# Reshaping a nanobody against PRTRC system protein C

The target is PRTRC system protein C from Mucilaginibacter, or possibly one domain of it.

Target sequence: MKVNILKRVFLHKENGQDIRLTDPNEAFTIADVQHFYAGTYPVLTNAKIIGPDIRDDEMQYRFESTMGTKG

Starting nanobody, numbered sequentially along its chain: QVQLQESGGGLVQAGGSLRLSCAASGTIGSLYIMGWYRQAPGKERELVASIDSNGYTYYADSVKGRFTISRDNAKNTVYLQMNSLKPEDTAVYYCAVDDFVPDRDGYKNTYWGQGTQVTVSS

Folding the sequences together gives this model.
Amino acid sequence: MKVNILKRVFLHKENGQDIRLTDPNEAFTIADVQHFYAGTYPVLTNAKIIGPDIRDDEMQYRFESTMGTKG
Amino acid sequence: QVQLQESGGGLVQAGGSLRLSCAASGTIGSLYIMGWYRQAPGKERELVASIDSNGYTYYADSVKGRFTISRDNAKNTVYLQMNSLKPEDTAVYYCAVDDFVPDRDGYKNTYWGQGTQVTVSS
Repeated sequence: MKVNILKRVFLHKENGQDIRLTDPNEAFTIADVQHFYAGTYPVLTNAKIIGPDIRDDEMQYRFESTMGTKG
Repeated sequence: QVQLQESGGGLVQAGGSLRLSCAASGTIGSLYIMGWYRQAPGKERELVASIDSNGYTYYADSVKGRFTISRDNAKNTVYLQMNSLKPEDTAVYYCAVDDFVPDRDGYKNTYWGQGTQVTVSS
């Protein structure tokens, strides 16, 4: 039985702008999501996961890399 | 547009094996997930297994150790090897492709095959 959970959204800051990454699948763990996107955004491979932060009826997770937003 | 063609379903006795295939045609982007869902009568469609554009796999707990997903990149085809089949695996199995739009609003496009019946008798 699925609990009524807010939609997950994943944020990654690039060039000072938040990029919103859709949840690939509700069954994926946060680590699975990180691995999925690391193929496109290699800086996420070792990123720290911050959250969730509940905003705008969303459960927001932020990937925070040591390489950050390079400008 | 992506079109999906499943094959390999059928009737098999419990403990048996089947191999499903799903050939994708059309244009798929560089970030995607290909996978298999199943739906038994009266139940919701559930994700069974998936493989992404980087080769990473996911399996539902109910099939771990019994099912294996793989992909032939040259043929743009995904396979589901189903071993040690049980009557509760009986369902219509659907191939799906989630093609992710990397730049805006977190959109993905999902394409579905027409399904292939798997029936496992005791």

Every structure and outcome here comes from computer prediction, not from an experiment.

## 1. Ile33Phe and Asn54Ser

Q: The binder's Ile33, in CDR1, rests against target Phe28 and Phe36, while Asn54, in CDR2, hydrogen-bonds to the backbone of target Phe36. What do Ile33Phe and Asn54Ser do together?

A: The variant scores below its parent, the starting design, and cannot be placed reliably on the target. A third ring may crowd the two phenylalanines, or serine may fall short of the backbone. The parent stays.

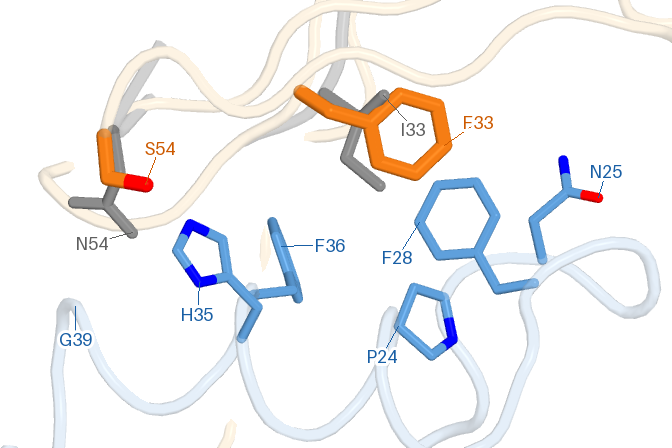
Ile33Phe and Asn54Ser near target Phe28, His35 and Phe36, with old side chains in gray, new ones in orange and target residues in blue. These views use one predicted model apiece and draw its polar contacts as dashes; the text counts only contacts that most of the models share.

## 2. Ser50Arg and Phe100Leu

Q: Binder Ser50, in CDR2, grazes target Phe28, and Phe100, in CDR3, lies against target Thr22, Pro24 and Phe36. How does Ser50Arg with Phe100Leu fare?

A: The pair is predicted to be harmful, and the binding geometry becomes uncertain. Leucine stays hydrophobic, whereas a long, charged arginine may be hard to fit beside Phe28, though this variant cannot separate the two.

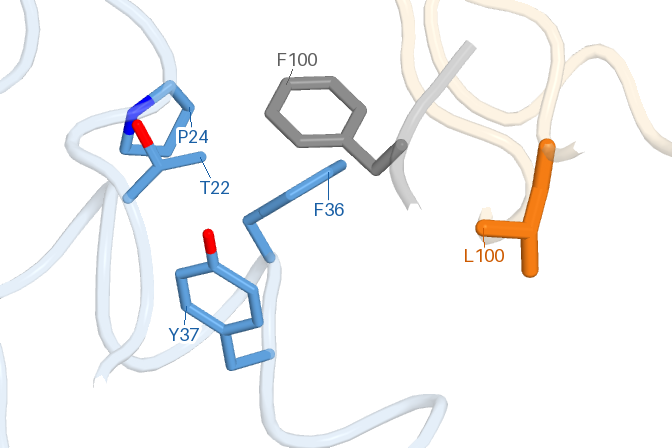
Phe100Leu, laid onto the parent's pose, near target Thr22, Pro24 and Phe36.

## 3. Ile33Arg and Tyr56Ser

Q: Binder Ile33 touches two target phenylalanines, and Tyr56, in CDR2, only brushes target His35. What follows from Ile33Arg and Tyr56Ser?

A: This variant comes out behind in the prediction, with no dependable pose. Burying a charge among aromatic rings is probably costly, and losing the tyrosine ring may also matter.

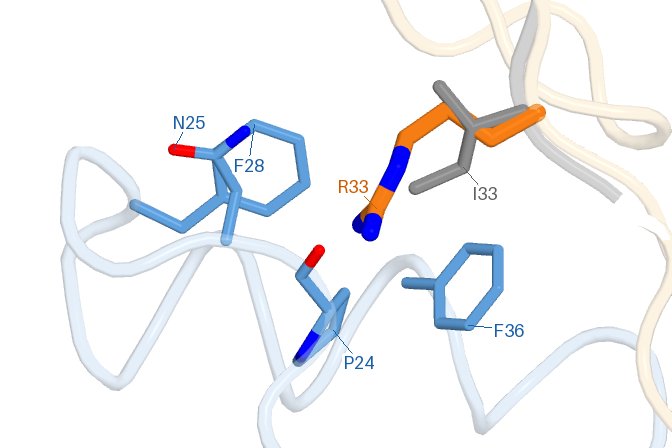
Ile33Arg, overlaid on the parent's pose, near target Phe28 and Phe36.

## 4. Asp52Tyr and Phe100Trp

Q: Binder Asp52, in CDR2, and Phe100 both lean on target Phe36. What happens with Asp52Tyr and Phe100Trp?

A: The variant scores below the parent, and its position on the target is unclear. Two larger side chains may overfill the space around Phe36.

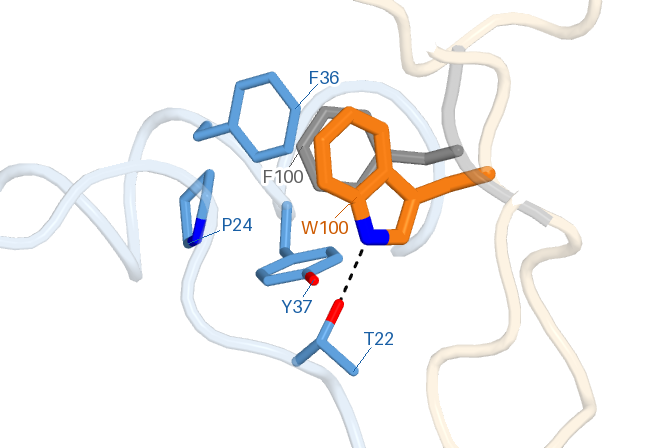
Phe100Trp near target Thr22, Pro24 and Phe36.

## 5. Tyr58Trp

Q: Binder Tyr58, in CDR2, covers Ala27 and Phe28 in a target loop. What does Tyr58Trp do?

A: It scores far above the parent and takes its place. Trp58 keeps both contacts and adds a hydrogen bond to Asp32 on the target's helix. Tryptophan probably suits this spot because it combines a broad hydrophobic face with a ring NH that can donate to a carboxylate.

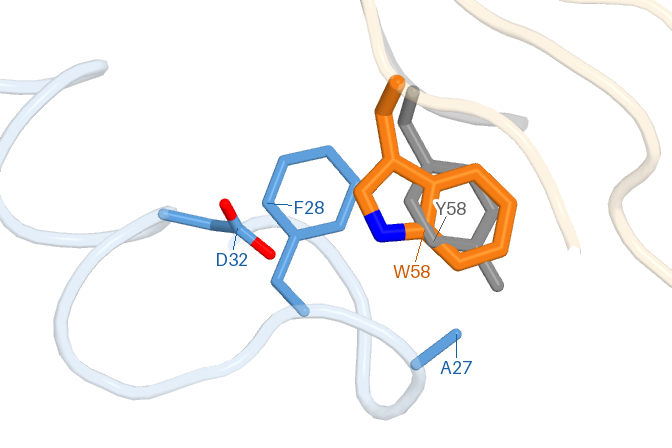
Tyr58Trp beside target Ala27, Phe28 and Asp32.

## 6. Tyr32Ser and Ser50Gly

Q: Binder Tyr32, in CDR1, hardly meets target Phe36, and Ser50 hardly meets target Phe28. What comes of Tyr32Ser with Ser50Gly?

A: The pair is predicted to be very harmful, so the Trp58 design remains the parent. Ser32 still grazes Phe36, and Gly50 makes no lasting contact.

Elsewhere, binder Ile33 trades target Phe28 for Pro24, Tyr56 trades its hydrogen bond to target Asp32 for contact with Phe28, and Leu31 reaches target Thr40. The binder's framework Tyr37 loses its hydrogen bond to target Asn25. So much rearrangement suggests that one or both of the replaced residues hold their neighbors in position.

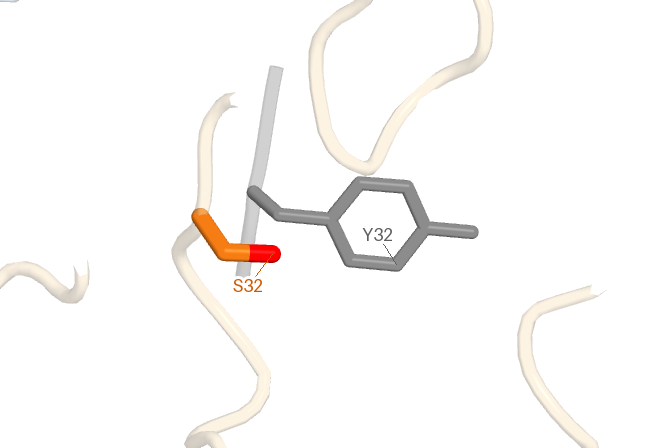
Tyr32Ser, with no target residue close enough to be drawn.

## 7. Asp52Leu and Trp58Tyr

Q: Binder Asp52 sits against target Phe36, and Trp58 spans target Ala27, Phe28 and Asp32. Where do Asp52Leu and Trp58Tyr leave the design?

A: It falls far behind in the prediction and has no trustworthy pose. Undoing the gain of variant 5 could be explanation enough, so leucine's own effect is unknown.

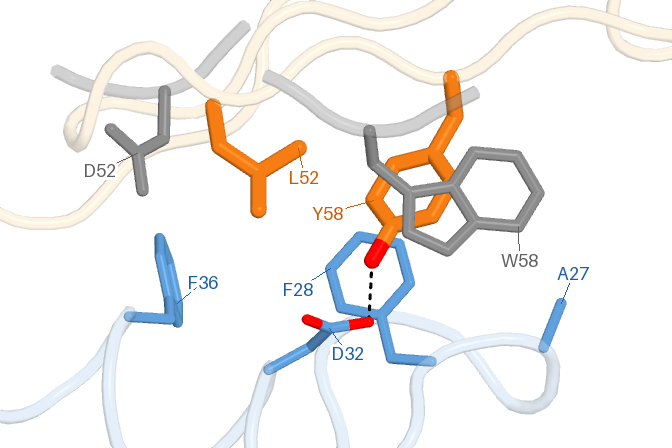
Trp58Tyr and Asp52Leu near target Ala27, Phe28, Asp32 and Phe36.

## 8. Trp58Ile

Q: Binder Trp58 offers a ring to target Ala27 and Phe28 and a hydrogen bond to Asp32. What is the effect of Trp58Ile alone?

A: The variant scores far below the parent and does not dock convincingly. Isoleucine has neither a flat face nor a side-chain donor, so hydrophobicity alone seems insufficient here.

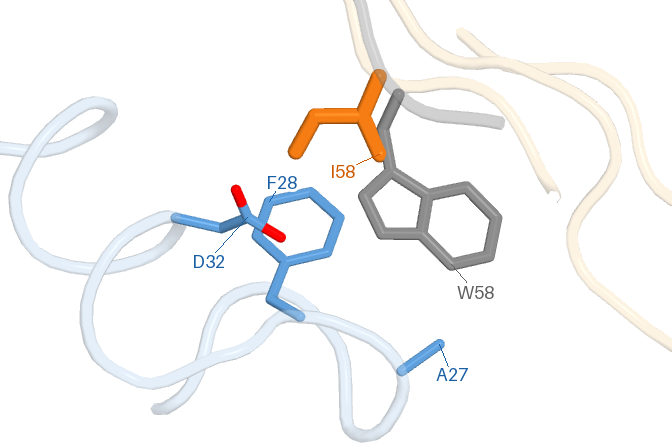
Trp58Ile near target Ala27, Phe28 and Asp32.

## 9. Tyr56Phe and Phe100Leu

Q: In this parent, binder Tyr56 hydrogen-bonds to target Asp32 and rests on His35, while Phe100 meets target Thr22, Pro24 and Phe36. What about Tyr56Phe with Phe100Leu?

A: The pair is predicted to be harmless, with no real gain, and the parent stays. Phe56 lies against Asp32 and His35 without the hydrogen bond, and Leu100 keeps all of phenylalanine's partners. Binder Ile33 also picks up target Pro24, and Asn54 picks up target Gly39.

The hydroxyl at 56 looks dispensable, and leucine seems adequate at 100. That shifts suspicion in variant 2 toward Ser50Arg, although the parent there was different.

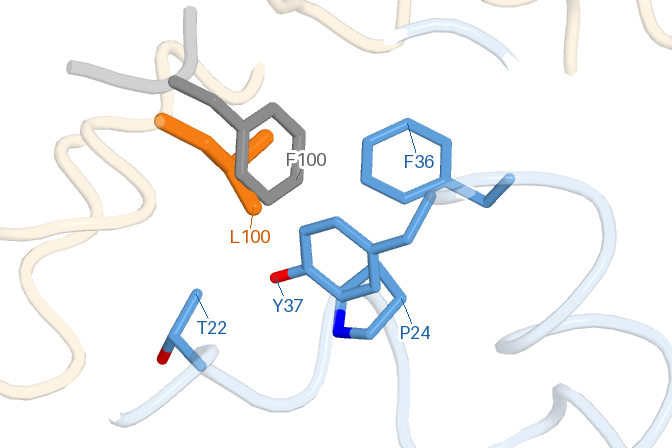
Phe100Leu beside target Thr22, Pro24 and Phe36.

## 10. Tyr32Trp

Q: Binder Tyr32 makes only glancing contact with target Phe36. What does Tyr32Trp bring?

A: It scores about level with the parent and is not carried forward. Trp32 remains at the edge of Phe36, while binder Asn54 regains its hydrogen bond to that residue's backbone. One large aromatic appears able to stand in for another here.

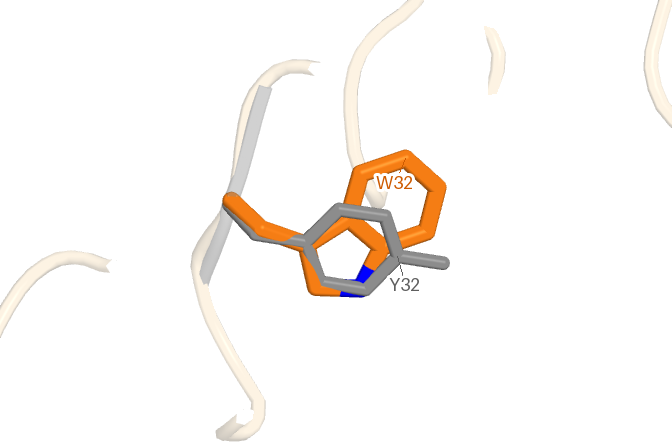
Tyr32Trp, with no target residue near enough to show.

## 11. Phe100Gly

Q: Binder Phe100 nestles among target Thr22, Pro24 and Phe36. How does Phe100Gly compare?

A: The change is predicted to be very harmful, and no clear binding arrangement emerges. Glycine probably leaves a hole that either phenylalanine or leucine can fill, and it may loosen CDR3 too.

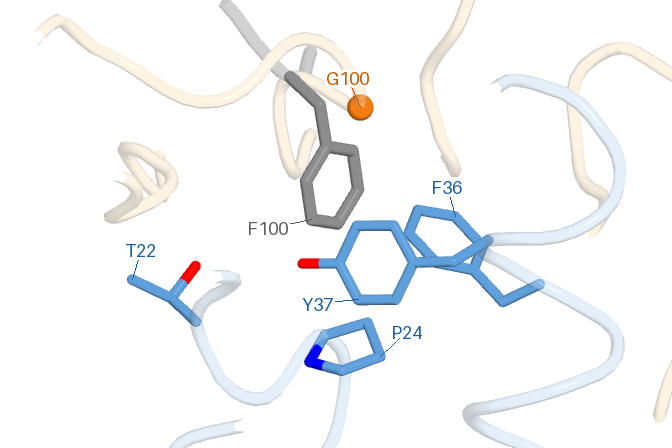
Phe100Gly near target Thr22, Pro24 and Phe36.

## 12. Tyr56Ile

Q: Binder Tyr56 reaches Asp32 and His35 on the target's helix. What happens with Tyr56Ile?

A: The variant comes out behind in the prediction. Ile56 holds no consistent contact with the target. Since phenylalanine was tolerated in variant 9, the missing ring is a likelier cause than the missing hydrogen bond.

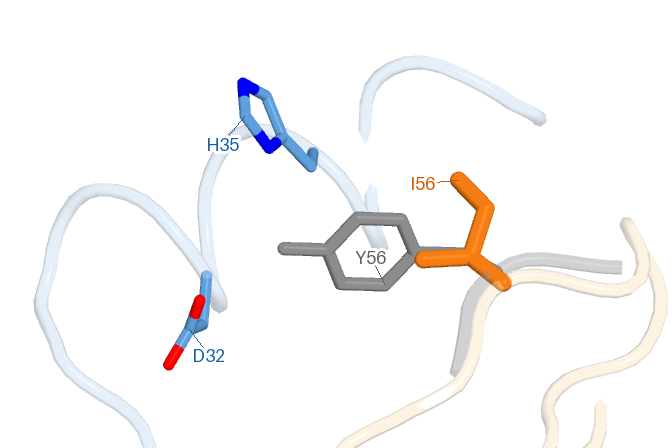
Tyr56Ile near target Asp32 and His35.

## 13. Leu31Val and Tyr56Met

Q: Binder Leu31, in CDR1, lies against target Phe36 and Tyr37, and Tyr56 against the same helix at Asp32 and His35. What do Leu31Val and Tyr56Met do?

A: Together they score far below the parent, leaving the pose in doubt. Valine may be too short to reach the aromatic pair, and flexible methionine may be a poor substitute for a ring. Either could be responsible.

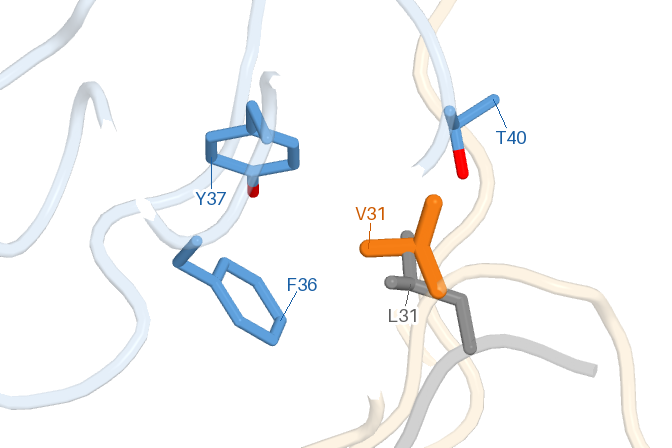
Leu31Val near target Phe36, Tyr37 and Thr40.

## 14. Tyr32Leu

Q: Binder Tyr32 just skims target Phe36. What is the result of Tyr32Leu?

A: This change is predicted to be very harmful. Leu32 skims Phe36 as before, but binder Trp58 loses its hydrogen bond to target Asp32. New backbone hydrogen bonds from binder Arg104 and Gly106 to target Arg20, and contact between binder Lys108 and target Thr22, do not compensate.

Local contacts do not explain the drop. Taken with variants 6 and 10, it suggests that an aromatic at 32 supports the shape of the binding loops.

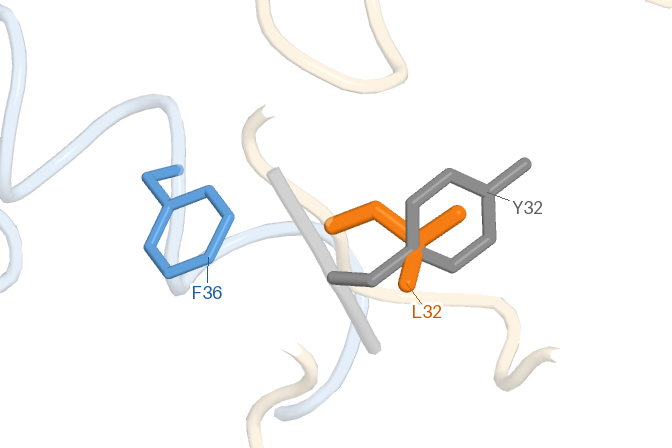
Tyr32Leu near target Phe36.

## 15. Trp58Ile and Tyr107Ser

Q: Binder Trp58 engages target Ala27, Phe28 and Asp32, while Tyr107, in CDR3, lightly touches target Thr22. How does Trp58Ile fare alongside Tyr107Ser?

A: The variant lands far behind in the prediction, without a reliable pose. Trp58Ile did as much alone, so all we learn about Ser107 is that it offers no rescue.

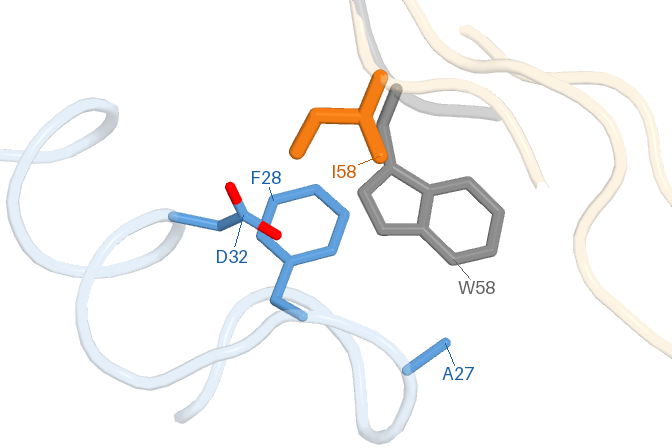
Trp58Ile near target Ala27, Phe28 and Asp32.

## 16. Tyr56His and Gly106Ser

Q: Binder Tyr56 contacts target Asp32 and His35, and Gly106, in CDR3, only brushes target Arg20 and Thr22 in this parent. What follows from Tyr56His and Gly106Ser?

A: The pair is predicted to be helpful, and this variant becomes the parent. His56 keeps a ring but merely grazes His35. Ser106 pairs backbone to backbone with Arg20 and makes further hydrogen bonds to the backbone of Arg20 and Thr22. Binder Arg104 also pairs with Arg20's backbone, and binder Asp105 forms a salt bridge with its side chain.

Serine may steady CDR3 along the edge of the target's strand, although neither change is tested alone.

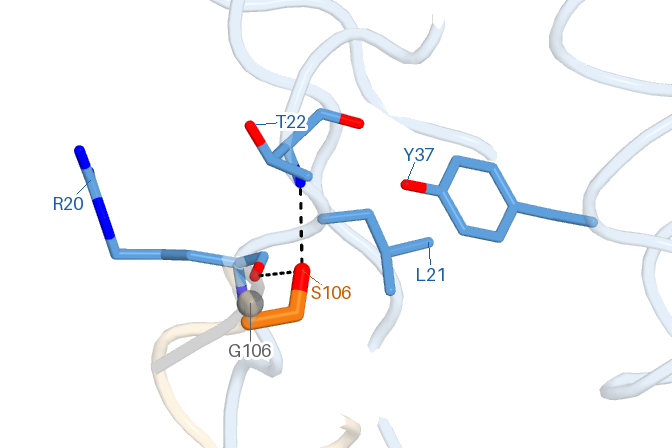
Gly106Ser beside target Arg20, Leu21 and Thr22.

## 17. Ser50Tyr and Ser106His

Q: Binder Ser50 sits at the fringe of target Phe28, and Ser106 hydrogen-bonds to the target backbone at Arg20 and Thr22. What do Ser50Tyr and Ser106His do?

A: The variant scores far below its parent and cannot be positioned with confidence. Tyrosine may not fit at 50, and histidine may disrupt the close approach to the strand.

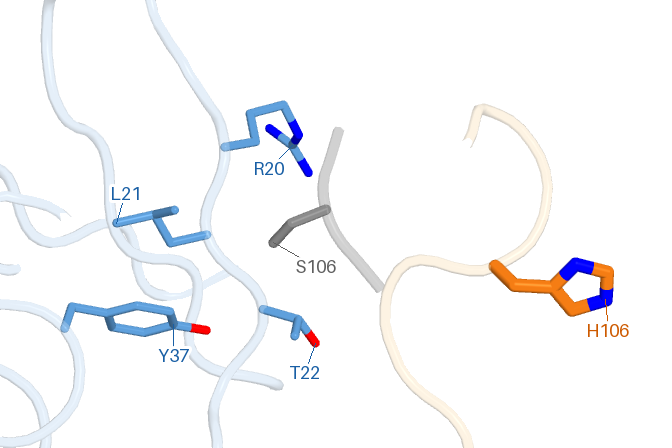
Ser106His, superimposed on the parent's pose, near target Arg20, Leu21 and Thr22.

## 18. Leu31Gln and Ser106His

Q: Binder Leu31 rests on target Phe36 and Tyr37, and Ser106 holds the target backbone around Arg20. What happens when Leu31Gln accompanies Ser106His?

A: The pair comes out behind in the prediction, so the parent stays. Gln31 keeps Phe36 and hydrogen-bonds to target Thr40, but leaves Tyr37. His106 gives up the backbone bonds to lie against target Leu21 and Tyr41, hydrogen-bonding to the latter. The salt bridge from binder Asp105 to target Arg20 disappears. The new contacts seem worth less than those they displace.

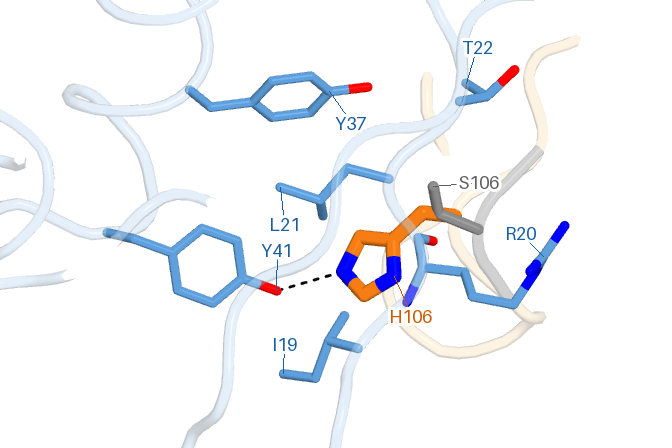
Ser106His near target Arg20, Leu21 and Tyr41.

## 19. Pro102Ile and Asp103Glu

Q: In the binder's CDR3, Pro102 has no lasting target contact, and Asp103 grazes target Ile19 and Arg20. What comes of Pro102Ile with Asp103Glu?

A: This variant scores above the parent and replaces it. Ile102 settles against target Leu21, Tyr37 and Tyr41, while Glu103 touches as lightly as aspartate did. Binder Ser106 loses its hydrogen bond to target Thr22. Covering a hydrophobic patch with isoleucine is the likelier source of the gain, but the two changes are not separated.

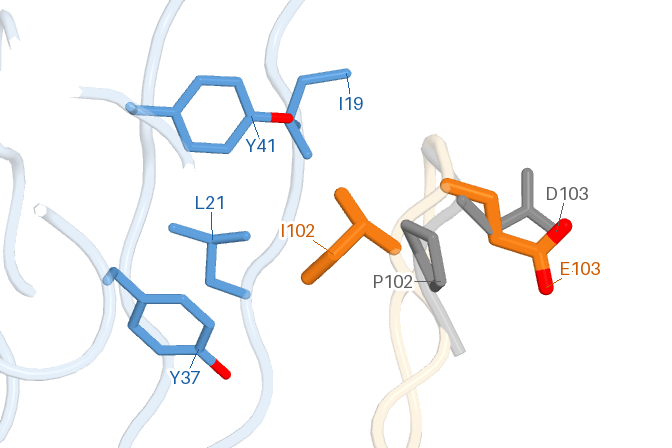
Pro102Ile and Asp103Glu near target Ile19, Leu21, Tyr37 and Tyr41.

## The resulting design

Variant 19 is the best overall, carrying Tyr56His, Tyr58Trp, Pro102Ile, Asp103Glu and Gly106Ser. It scores far above the starting design, and its interface is predicted with confidence.

Final sequence: QVQLQESGGGLVQAGGSLRLSCAASGTIGSLYIMGWYRQAPGKERELVASIDSNGHTWYADSVKGRFTISRDNAKNTVYLQMNSLKPEDTAVYYCAVDDFVIERDSYKNTYWGQGTQVTVSS

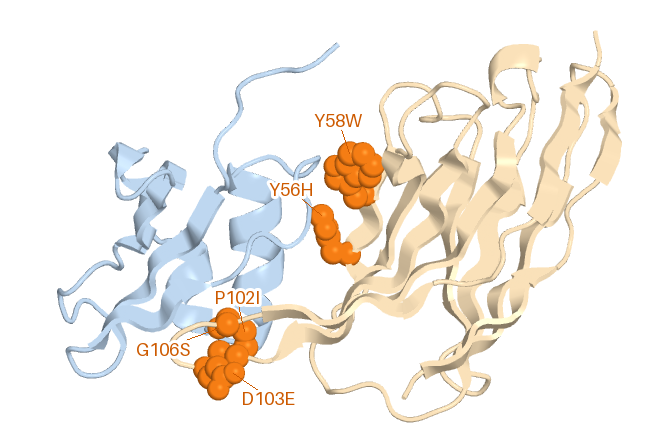
The whole final complex, with the target in pale blue, the binder in pale orange and the side chains that differ from the start as orange spheres.

## What this target wants from a binder

The predictions favor a close fit around target Phe28 and Phe36, supplied by binder Leu31, Ile33, Asp52 and a substantial hydrophobic residue at 100, either phenylalanine or leucine. The clearest single preference is tryptophan at 58, which covers target Ala27 and Phe28 while hydrogen-bonding to Asp32. A ring seems to suit binder position 56, and a large aromatic suits 32 despite its slight contact.

In CDR3, the predictions favor isoleucine at 102 against target Leu21, Tyr37 and Tyr41, and a small, polar serine at 106, though each arrived with a second change. Binder Arg104, Asp105 and Ser106 together hold target Arg20. Further hydrogen bonds join binder Arg104, Lys108 and Tyr37 to target Gln17, the Pro24 backbone and Asn25, respectively.

The predictions argue against glycine at binder position 100, isoleucine at 56 or 58, and leucine at 32. On the weaker evidence of paired changes, they also discourage replacing Leu31, Ile33, Ser50 or Asp52, or putting bulky histidine at 106.